The target is a bacterial PilZ domain-containing protein.

Target sequence: MTLGVRFRSARDFVLEHATNISRGGIFIQTDDPPPLDTAVQVEIQLPDEVAPVTTNGVVVHRQLAVGGKQPGVGVQFVDSGDDFRDRIDRYMGTLVKD

Starting nanobody, numbered sequentially along the chain: QVQLQESGGGLVQPGGSLRLSCAASGSISKFIFVGWYRQPPGKQREWVATILGNGNIEYADSVKGRFAISRDNAKNTVYLQMNDLKPEDTAVYYCNALKDSTESWGQGTQVTVSS

Modelled complex:
Amino acid sequence: MTLGVRFRSARDFVLEHATNISRGGIFIQTDDPPPLDTAVQVEIQLPDEVAPVTTNGVVVHRQLAVGGKQPGVGVQFVDSGDDFRDRIDRYMGTLVKD
Amino acid sequence: QVQLQESGGGLVQPGGSLRLSCAASGSISKFIFVGWYRQPPGKQREWVATILGNGNIEYADSVKGRFAISRDNAKNTVYLQMNDLKPEDTAVYYCNALKDSTESWGQGTQVTVSS
């Protein structure tokens, strides 16, 4: 099962990076959250890049559309390759360089 | 945690201009971004503009073409030039920054656009 997230702006990505990606996870909004412990492939579309970055993950948290909350899942990355980490780190570096 | 202090708010007529300043307690060249949010009366806080550490700039559609964000790294200050102000721009304007995975907020400055 593949879950995707598209970041249309650098600000949105850096906020998600600060909150979750730097700690090895991501929150993915979905109206149909998969169950806890579901193995997934995560595709992250960075702004202004042609190809997404991918990694494997597992659903570790579910958030339902209750009390005005955004429905979705927290995914913990598993078996992340050096290529995934390097692409994320390289993109972050382009945002802070003068 | 970085300290942020806004200034430059006030009362202005429609079509007028104001320049807001945000002074930071640390070197803004090391921030991932600095930007502005605003909270209109009785409404949720909304994003206005952001300048990234690399100098790239992003605006909300509602202010594009009327507002301009800039920074002075030597003074550790970010500016928001607001032109062609409308009553809908009335809000408390907050400076906001991200450094080292920590988001910081100023106390806000009131902008009132009224005839």

All structures and binding outcomes here are computational estimates, not measurements.

Q: What does E58Y/E103D do to the starting nanobody?

A: Predicted affinity falls sharply, and no reliable pose emerges. The binder's Glu58, in CDR2, packs against target Ser9 and Ala10 and hydrogen-bonds to the backbone of Ala10 and Arg11. A carboxylate suits the exposed amides at the start of a helix, so its loss probably matters more than shortening CDR3's Glu103, which only grazes target Leu15.

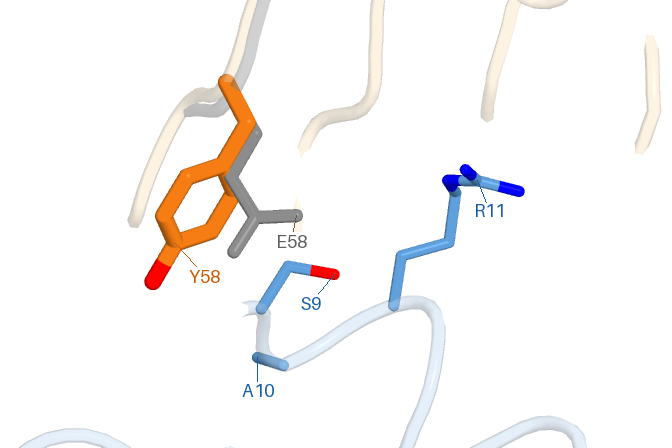
E58Y overlaid on the earlier pose by target Ser9, Ala10 and Arg11, with the old side chain gray, the new orange and the target blue. Each close-up shows one of several predicted models, with close polar atoms joined by dashes; the text counts only contacts that most of the models share.

Q: How does T50S fare?

A: It is expected to hurt, and the pose becomes uncertain. Thr50 in CDR2 rests against target Arg11, and serine lacks a methyl group that may support this packing.

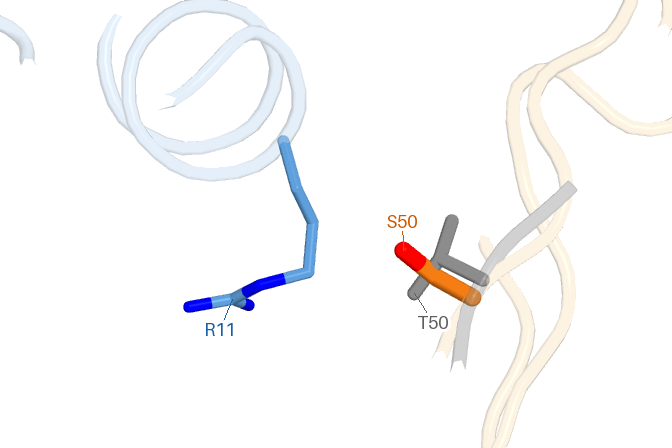
T50S beside target Arg11.

Q: What about N56G/S101P?

A: Predicted affinity is essentially unchanged, so the start remains the running best. CDR2 position 56 makes no lasting target contact with either residue, and CDR3 position 101 only brushes target Ala18 before and after.

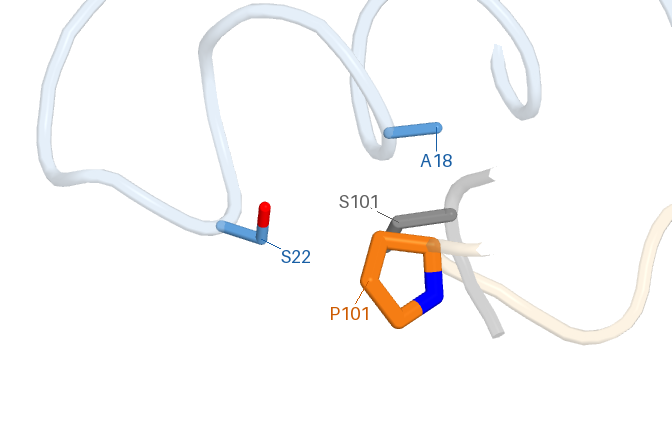
S101P near target Ala18 and Ser22.

Q: What follows from N54V/E103F?

A: The pair underperforms badly in silico, with no dependable pose. Asn54 in CDR2 hydrogen-bonds to the backbone of target Thr94, forms a main-chain bond with Leu95, and packs on Leu95 and Lys97. Branched valine may fit poorly there, or phenylalanine may crowd position 103.

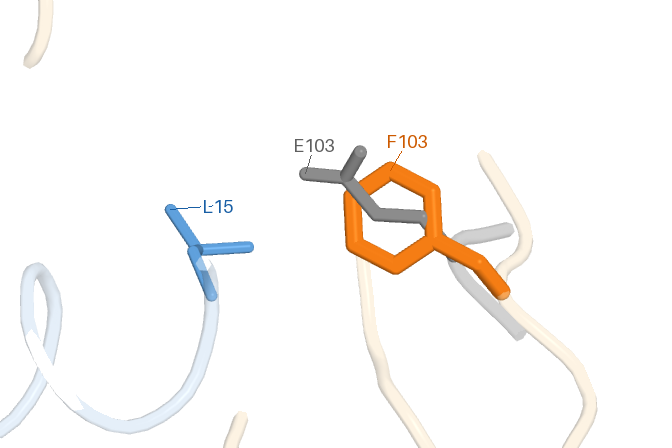
E103F overlaid on the earlier pose by target Leu15.

Q: And G53F alone?

A: It is expected to hurt greatly, leaving no settled pose. Gly53 in CDR2 makes a main-chain hydrogen bond with target Leu95, and a rigid aromatic ring may disrupt that close approach.

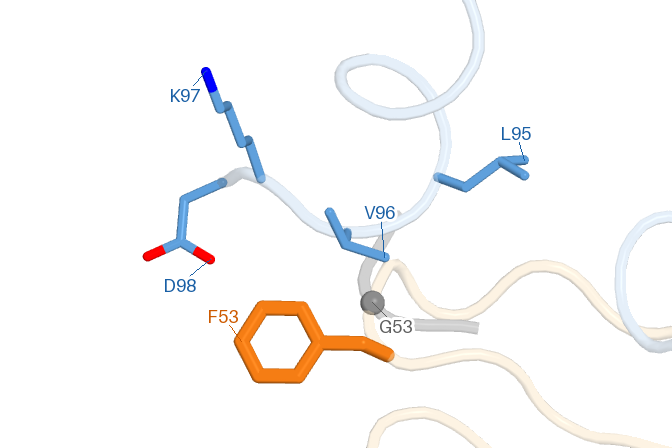
G53F beside target Leu95, Val96, Lys97 and Asp98.

Q: How does L52M/E58Y compare?

A: Predicted affinity drops steeply, and the pose is unreliable. Leu52 in CDR2 packs on target Ala10, but methionine's effect is hard to judge because Glu58's carboxylate is again removed.

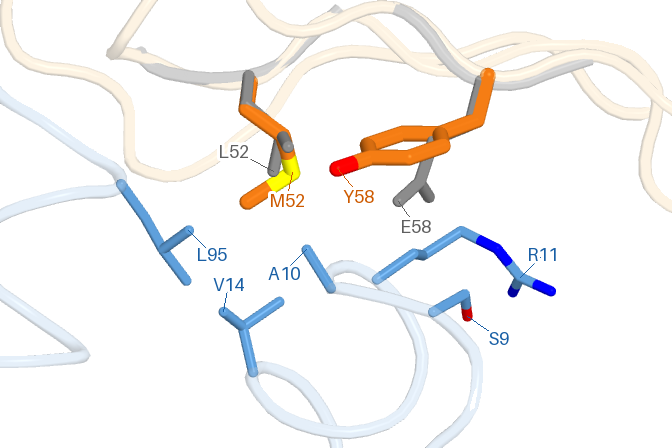
L52M/E58Y overlaid on the earlier pose by target Ser9, Ala10, Arg11, Val14 and Leu95.

Q: What does I57T do?

A: It outperforms the start in silico and becomes the running best. Neither residue at this CDR2 position holds a steady target contact. Elsewhere, binder Ile32 loses its packing on target Val96, and binder Thr50 loosens from Arg11. The contacts do not explain the gain.

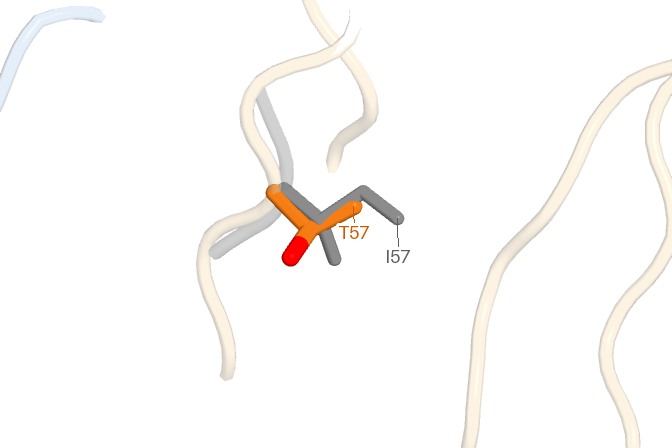
I57T, with no target residue close enough to draw.

Q: Where does N54L/E103Y lead?

A: Predicted affinity falls far below the running best, with no trustworthy pose. Leucine cannot make Asn54's side-chain hydrogen bond to target Thr94, and tyrosine replaces an acid with a ring near target Leu15. Their effects cannot be separated.

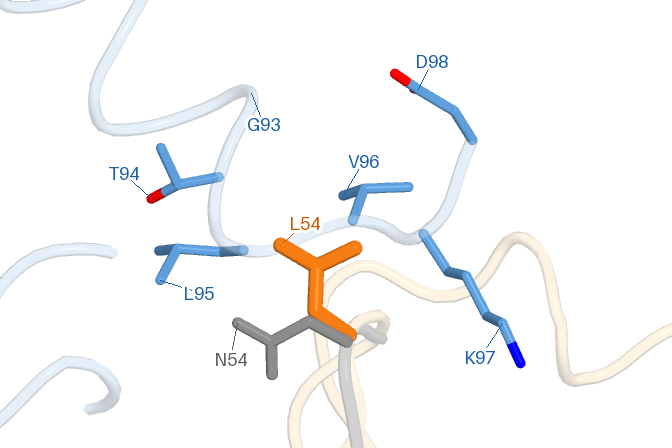
N54L overlaid on the earlier pose by target Gly93 through Asp98.

Q: What happens with N56G/S101G?

A: This pair is expected to hurt, though position 56 still has no steady contact and 101 still skims target Ala18. Since N56G was tolerated alongside proline in round 3, extra CDR3 flexibility is a possible cause that the contacts cannot confirm.

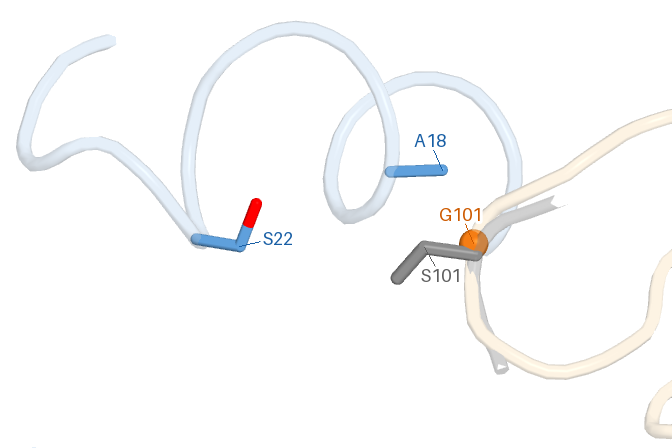
S101G near target Ala18 and Ser22.

Q: How does G53F/L98F perform?

A: It underperforms severely in silico and finds no convincing pose. The binder's Leu98, in CDR3, packs on target Val14, but G53F was damaging alone, so little can be inferred about L98F.

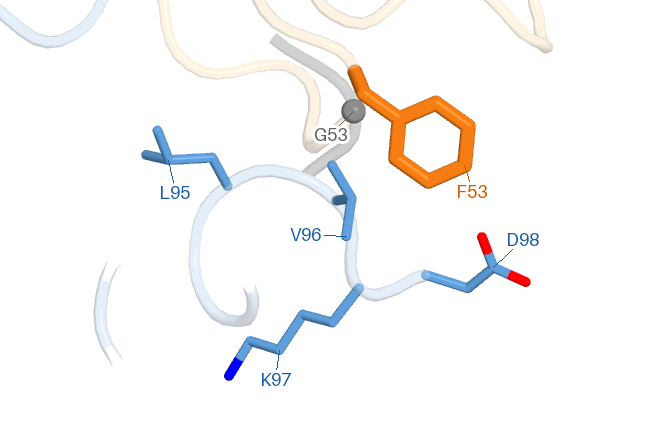
G53F beside target Leu95, Val96, Lys97 and Asp98.

Q: What about I32F/G53D?

A: Predicted affinity falls heavily, and the pose is in doubt. Phenylalanine may be too large where CDR1's Ile32 meets target Val14. Aspartate at 53 could also disturb the bond to target Leu95 or repel target Asp98.

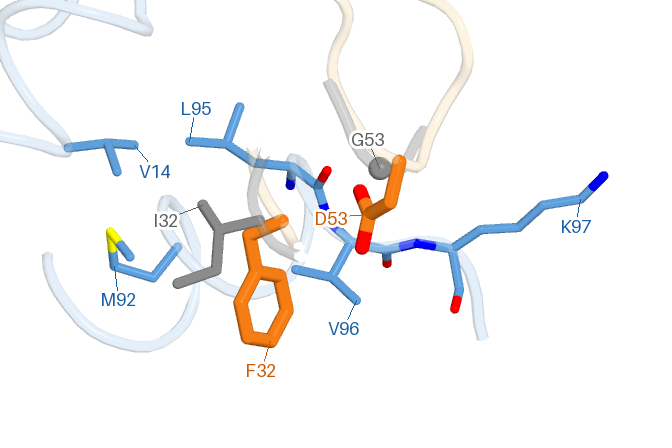
I32F/G53D overlaid on the earlier pose by target Val14, Met92, Leu95, Val96 and Lys97.

Q: What comes of T50R/G53P?

A: It is expected to hurt badly, with no clear pose. Thr50, now only grazing target Arg11, becomes a like charge beside it. Proline restricts the backbone and lacks an amide hydrogen, which may spoil the pairing with target Leu95.

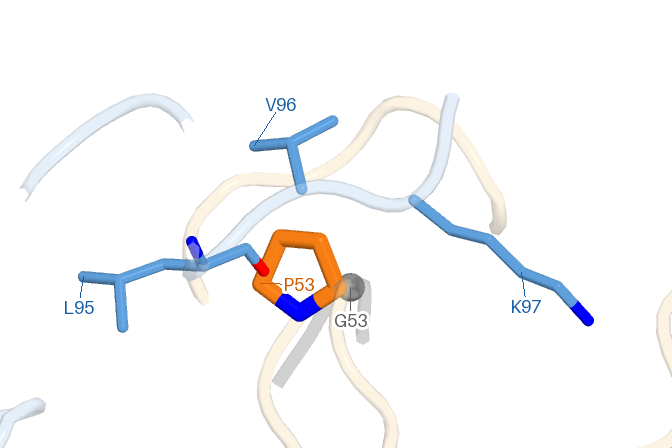
G53P overlaid on the earlier pose by target Leu95, Val96 and Lys97.

Q: What does F33K do alone?

A: Predicted affinity plunges, and no pose is reliable. Phe33 in CDR1 covers target Val14 and Leu15. Lysine probably fails to replace that broad hydrophobic face while adding positive charge near target Arg11.

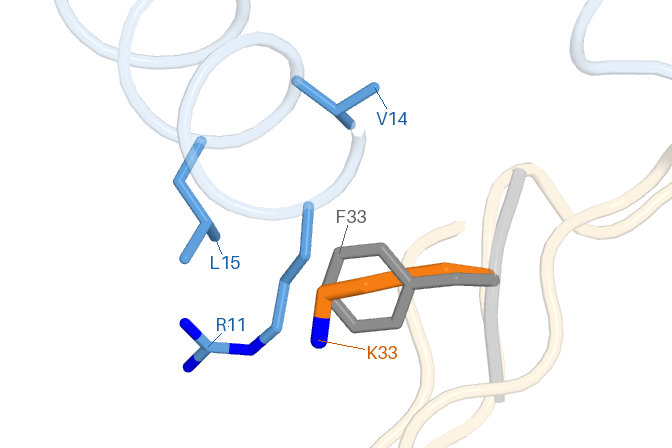
F33K overlaid on the earlier pose by target Arg11, Val14 and Leu15.

Q: How does S29E/I32L fare?

A: Predicted affinity rises, and both CDR1 substitutions join I57T in the running best. Ser29 only brushed target Val96, whereas Glu29 packs on Lys97 and forms a main-chain hydrogen bond with it. Leu32 keeps target Val14 and also reaches Met92, perhaps because it branches farther from the backbone. Either substitution could account for the gain.

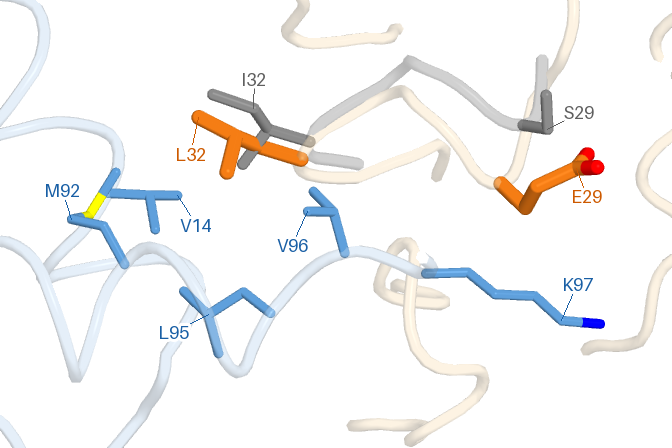
S29E/I32L beside target Val14, Met92, Leu95, Val96 and Lys97.

Q: What happens with E29S/E58F?

A: The variant underperforms by a wide margin in silico, without a settled pose. It undoes the residue contacting target Lys97, and phenylalanine cannot accept Glu58's hydrogen bonds. Earlier designs held a pose with Ser29, making position 58 the likelier cause.

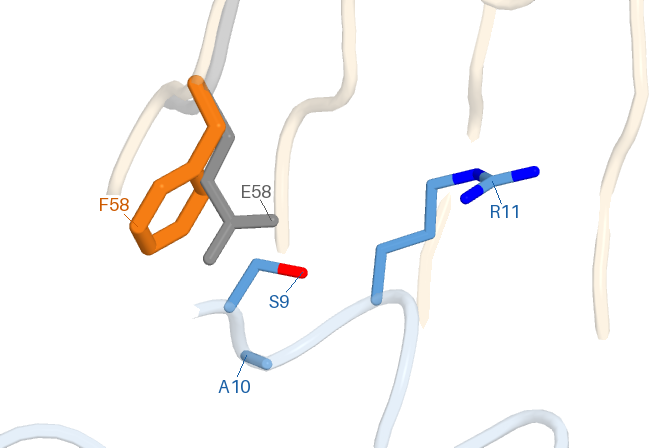
E58F overlaid on the earlier pose by target Ser9, Ala10 and Arg11.

Q: And F31P/L52I?

A: This is expected to hurt considerably, and the pose is uncertain. Phe31 only skims target Leu95 and Val96, but proline could reshape CDR1. Isoleucine may also alter how position 52 sits against target Ala10.

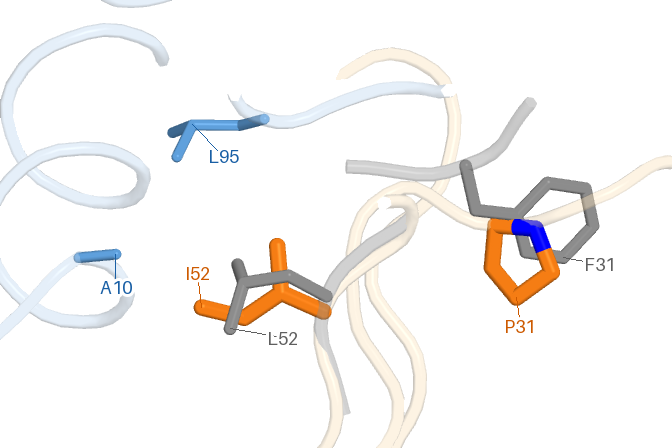
F31P/L52I overlaid on the earlier pose by target Ala10 and Leu95.

Q: What does E29W/E58V do?

A: Predicted affinity falls sharply, with no dependable pose. Tryptophan replaces the acid beside target Lys97, while valine offers no side-chain acceptor for the backbone of target Ala10 and Arg11. Even a small replacement at 58 accompanies a loss, suggesting that bulk is not the only issue.

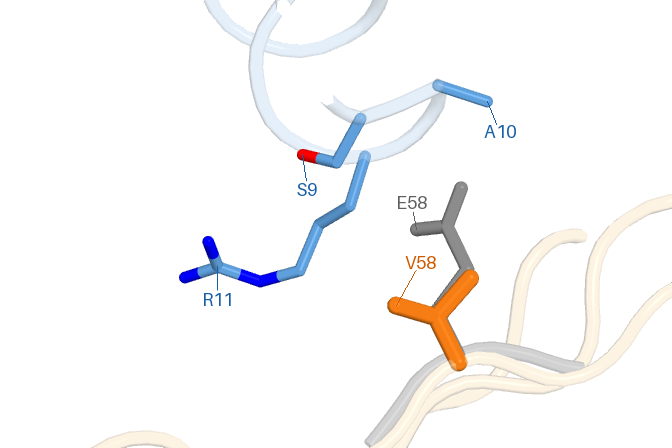
E58V overlaid on the earlier pose by target Ser9, Ala10 and Arg11.

Q: How does G53R/N54L compare?

A: It is expected to help and becomes the running best. In place of glycine's main-chain bond to target Leu95, Arg53 packs on Val96, hydrogen-bonds to its backbone and forms a salt bridge with Asp98. Leu54 gives up the hydrogen bond to target Thr94 but keeps the one to Leu95 and packs along Thr94 through Lys97.

Binder Leu52 and Glu103 gain packing on target Leu95 and Leu15, respectively, while binder Glu29, Leu32 and Leu98 lose theirs on Lys97, Met92 and Ala18. Position 53 can therefore take a large residue, plausibly if it is flexible and complements the target's charge. N54L also appeared in round 8, so its partner substitution or background seems to matter.

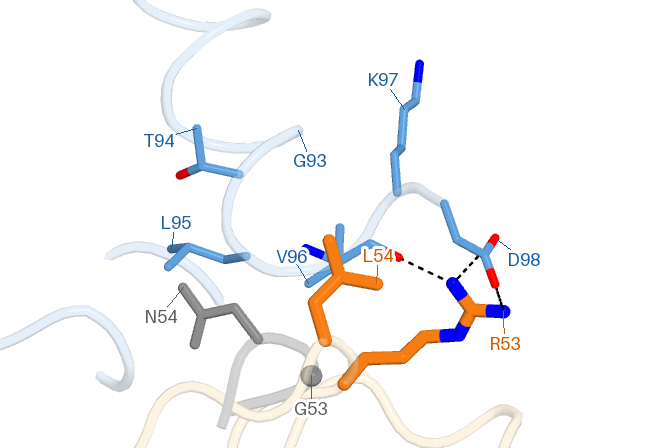
G53R/N54L beside target Gly93 through Asp98.

Q: What about F33W/E58T?

A: It underperforms greatly in silico, with no reliable pose. Tryptophan may overfill the space Phe33 occupies against target Arg11, Val14 and Leu15. Threonine is uncharged and probably too short to reproduce Glu58's hydrogen bonds.

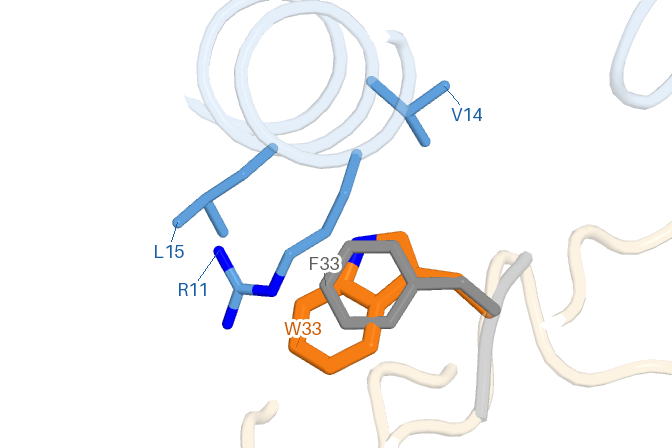
F33W overlaid on the earlier pose by target Arg11, Val14 and Leu15.

The overall best comes from round 18 and carries S29E/I32L/G53R/N54L/I57T. It far outperforms the start in silico, with a confidently modelled interface.

Final sequence: QVQLQESGGGLVQPGGSLRLSCAASGSIEKFLFVGWYRQPPGKQREWVATILRLGNTEYADSVKGRFAISRDNAKNTVYLQMNDLKPEDTAVYYCNALKDSTESWGQGTQVTVSS

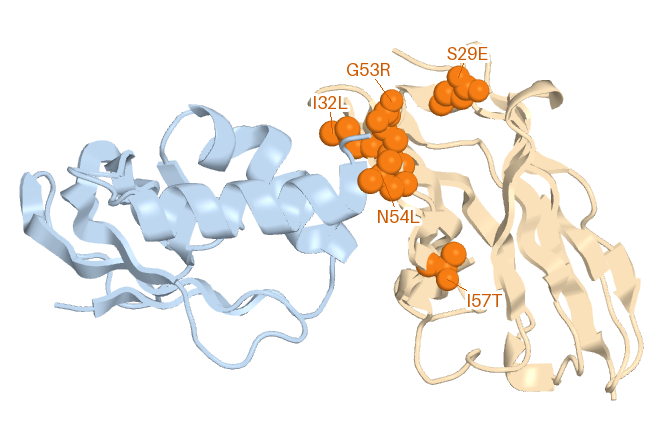
The final complex, with the target pale blue, the binder pale orange and side chains that differ from the start as orange spheres.

The predictions favor a binder that surrounds target Arg11. Binder Glu58 bonds to the backbone there, Tyr37 and Asn96 add hydrogen bonds, Glu103 forms a salt bridge, and Thr50 packs alongside. The target's Val14 and Leu15 suit hydrophobic cover from binder Leu32, Phe33 and Leu98. At the target's C-terminal end, the favored arrangement is leucine at binder positions 52 and 54, a main-chain bond to Leu95, and arginine at 53 reaching Asp98. Threonine at 57 is also favored, for reasons the contacts leave unclear.

Substitutions made alone argue against serine at 50, lysine at 33 and phenylalanine at 53. Paired ones suggest keeping Glu58, since every variant replacing it is predicted to bind far more weakly, and avoiding aromatics at 103 and aspartate or proline at 53.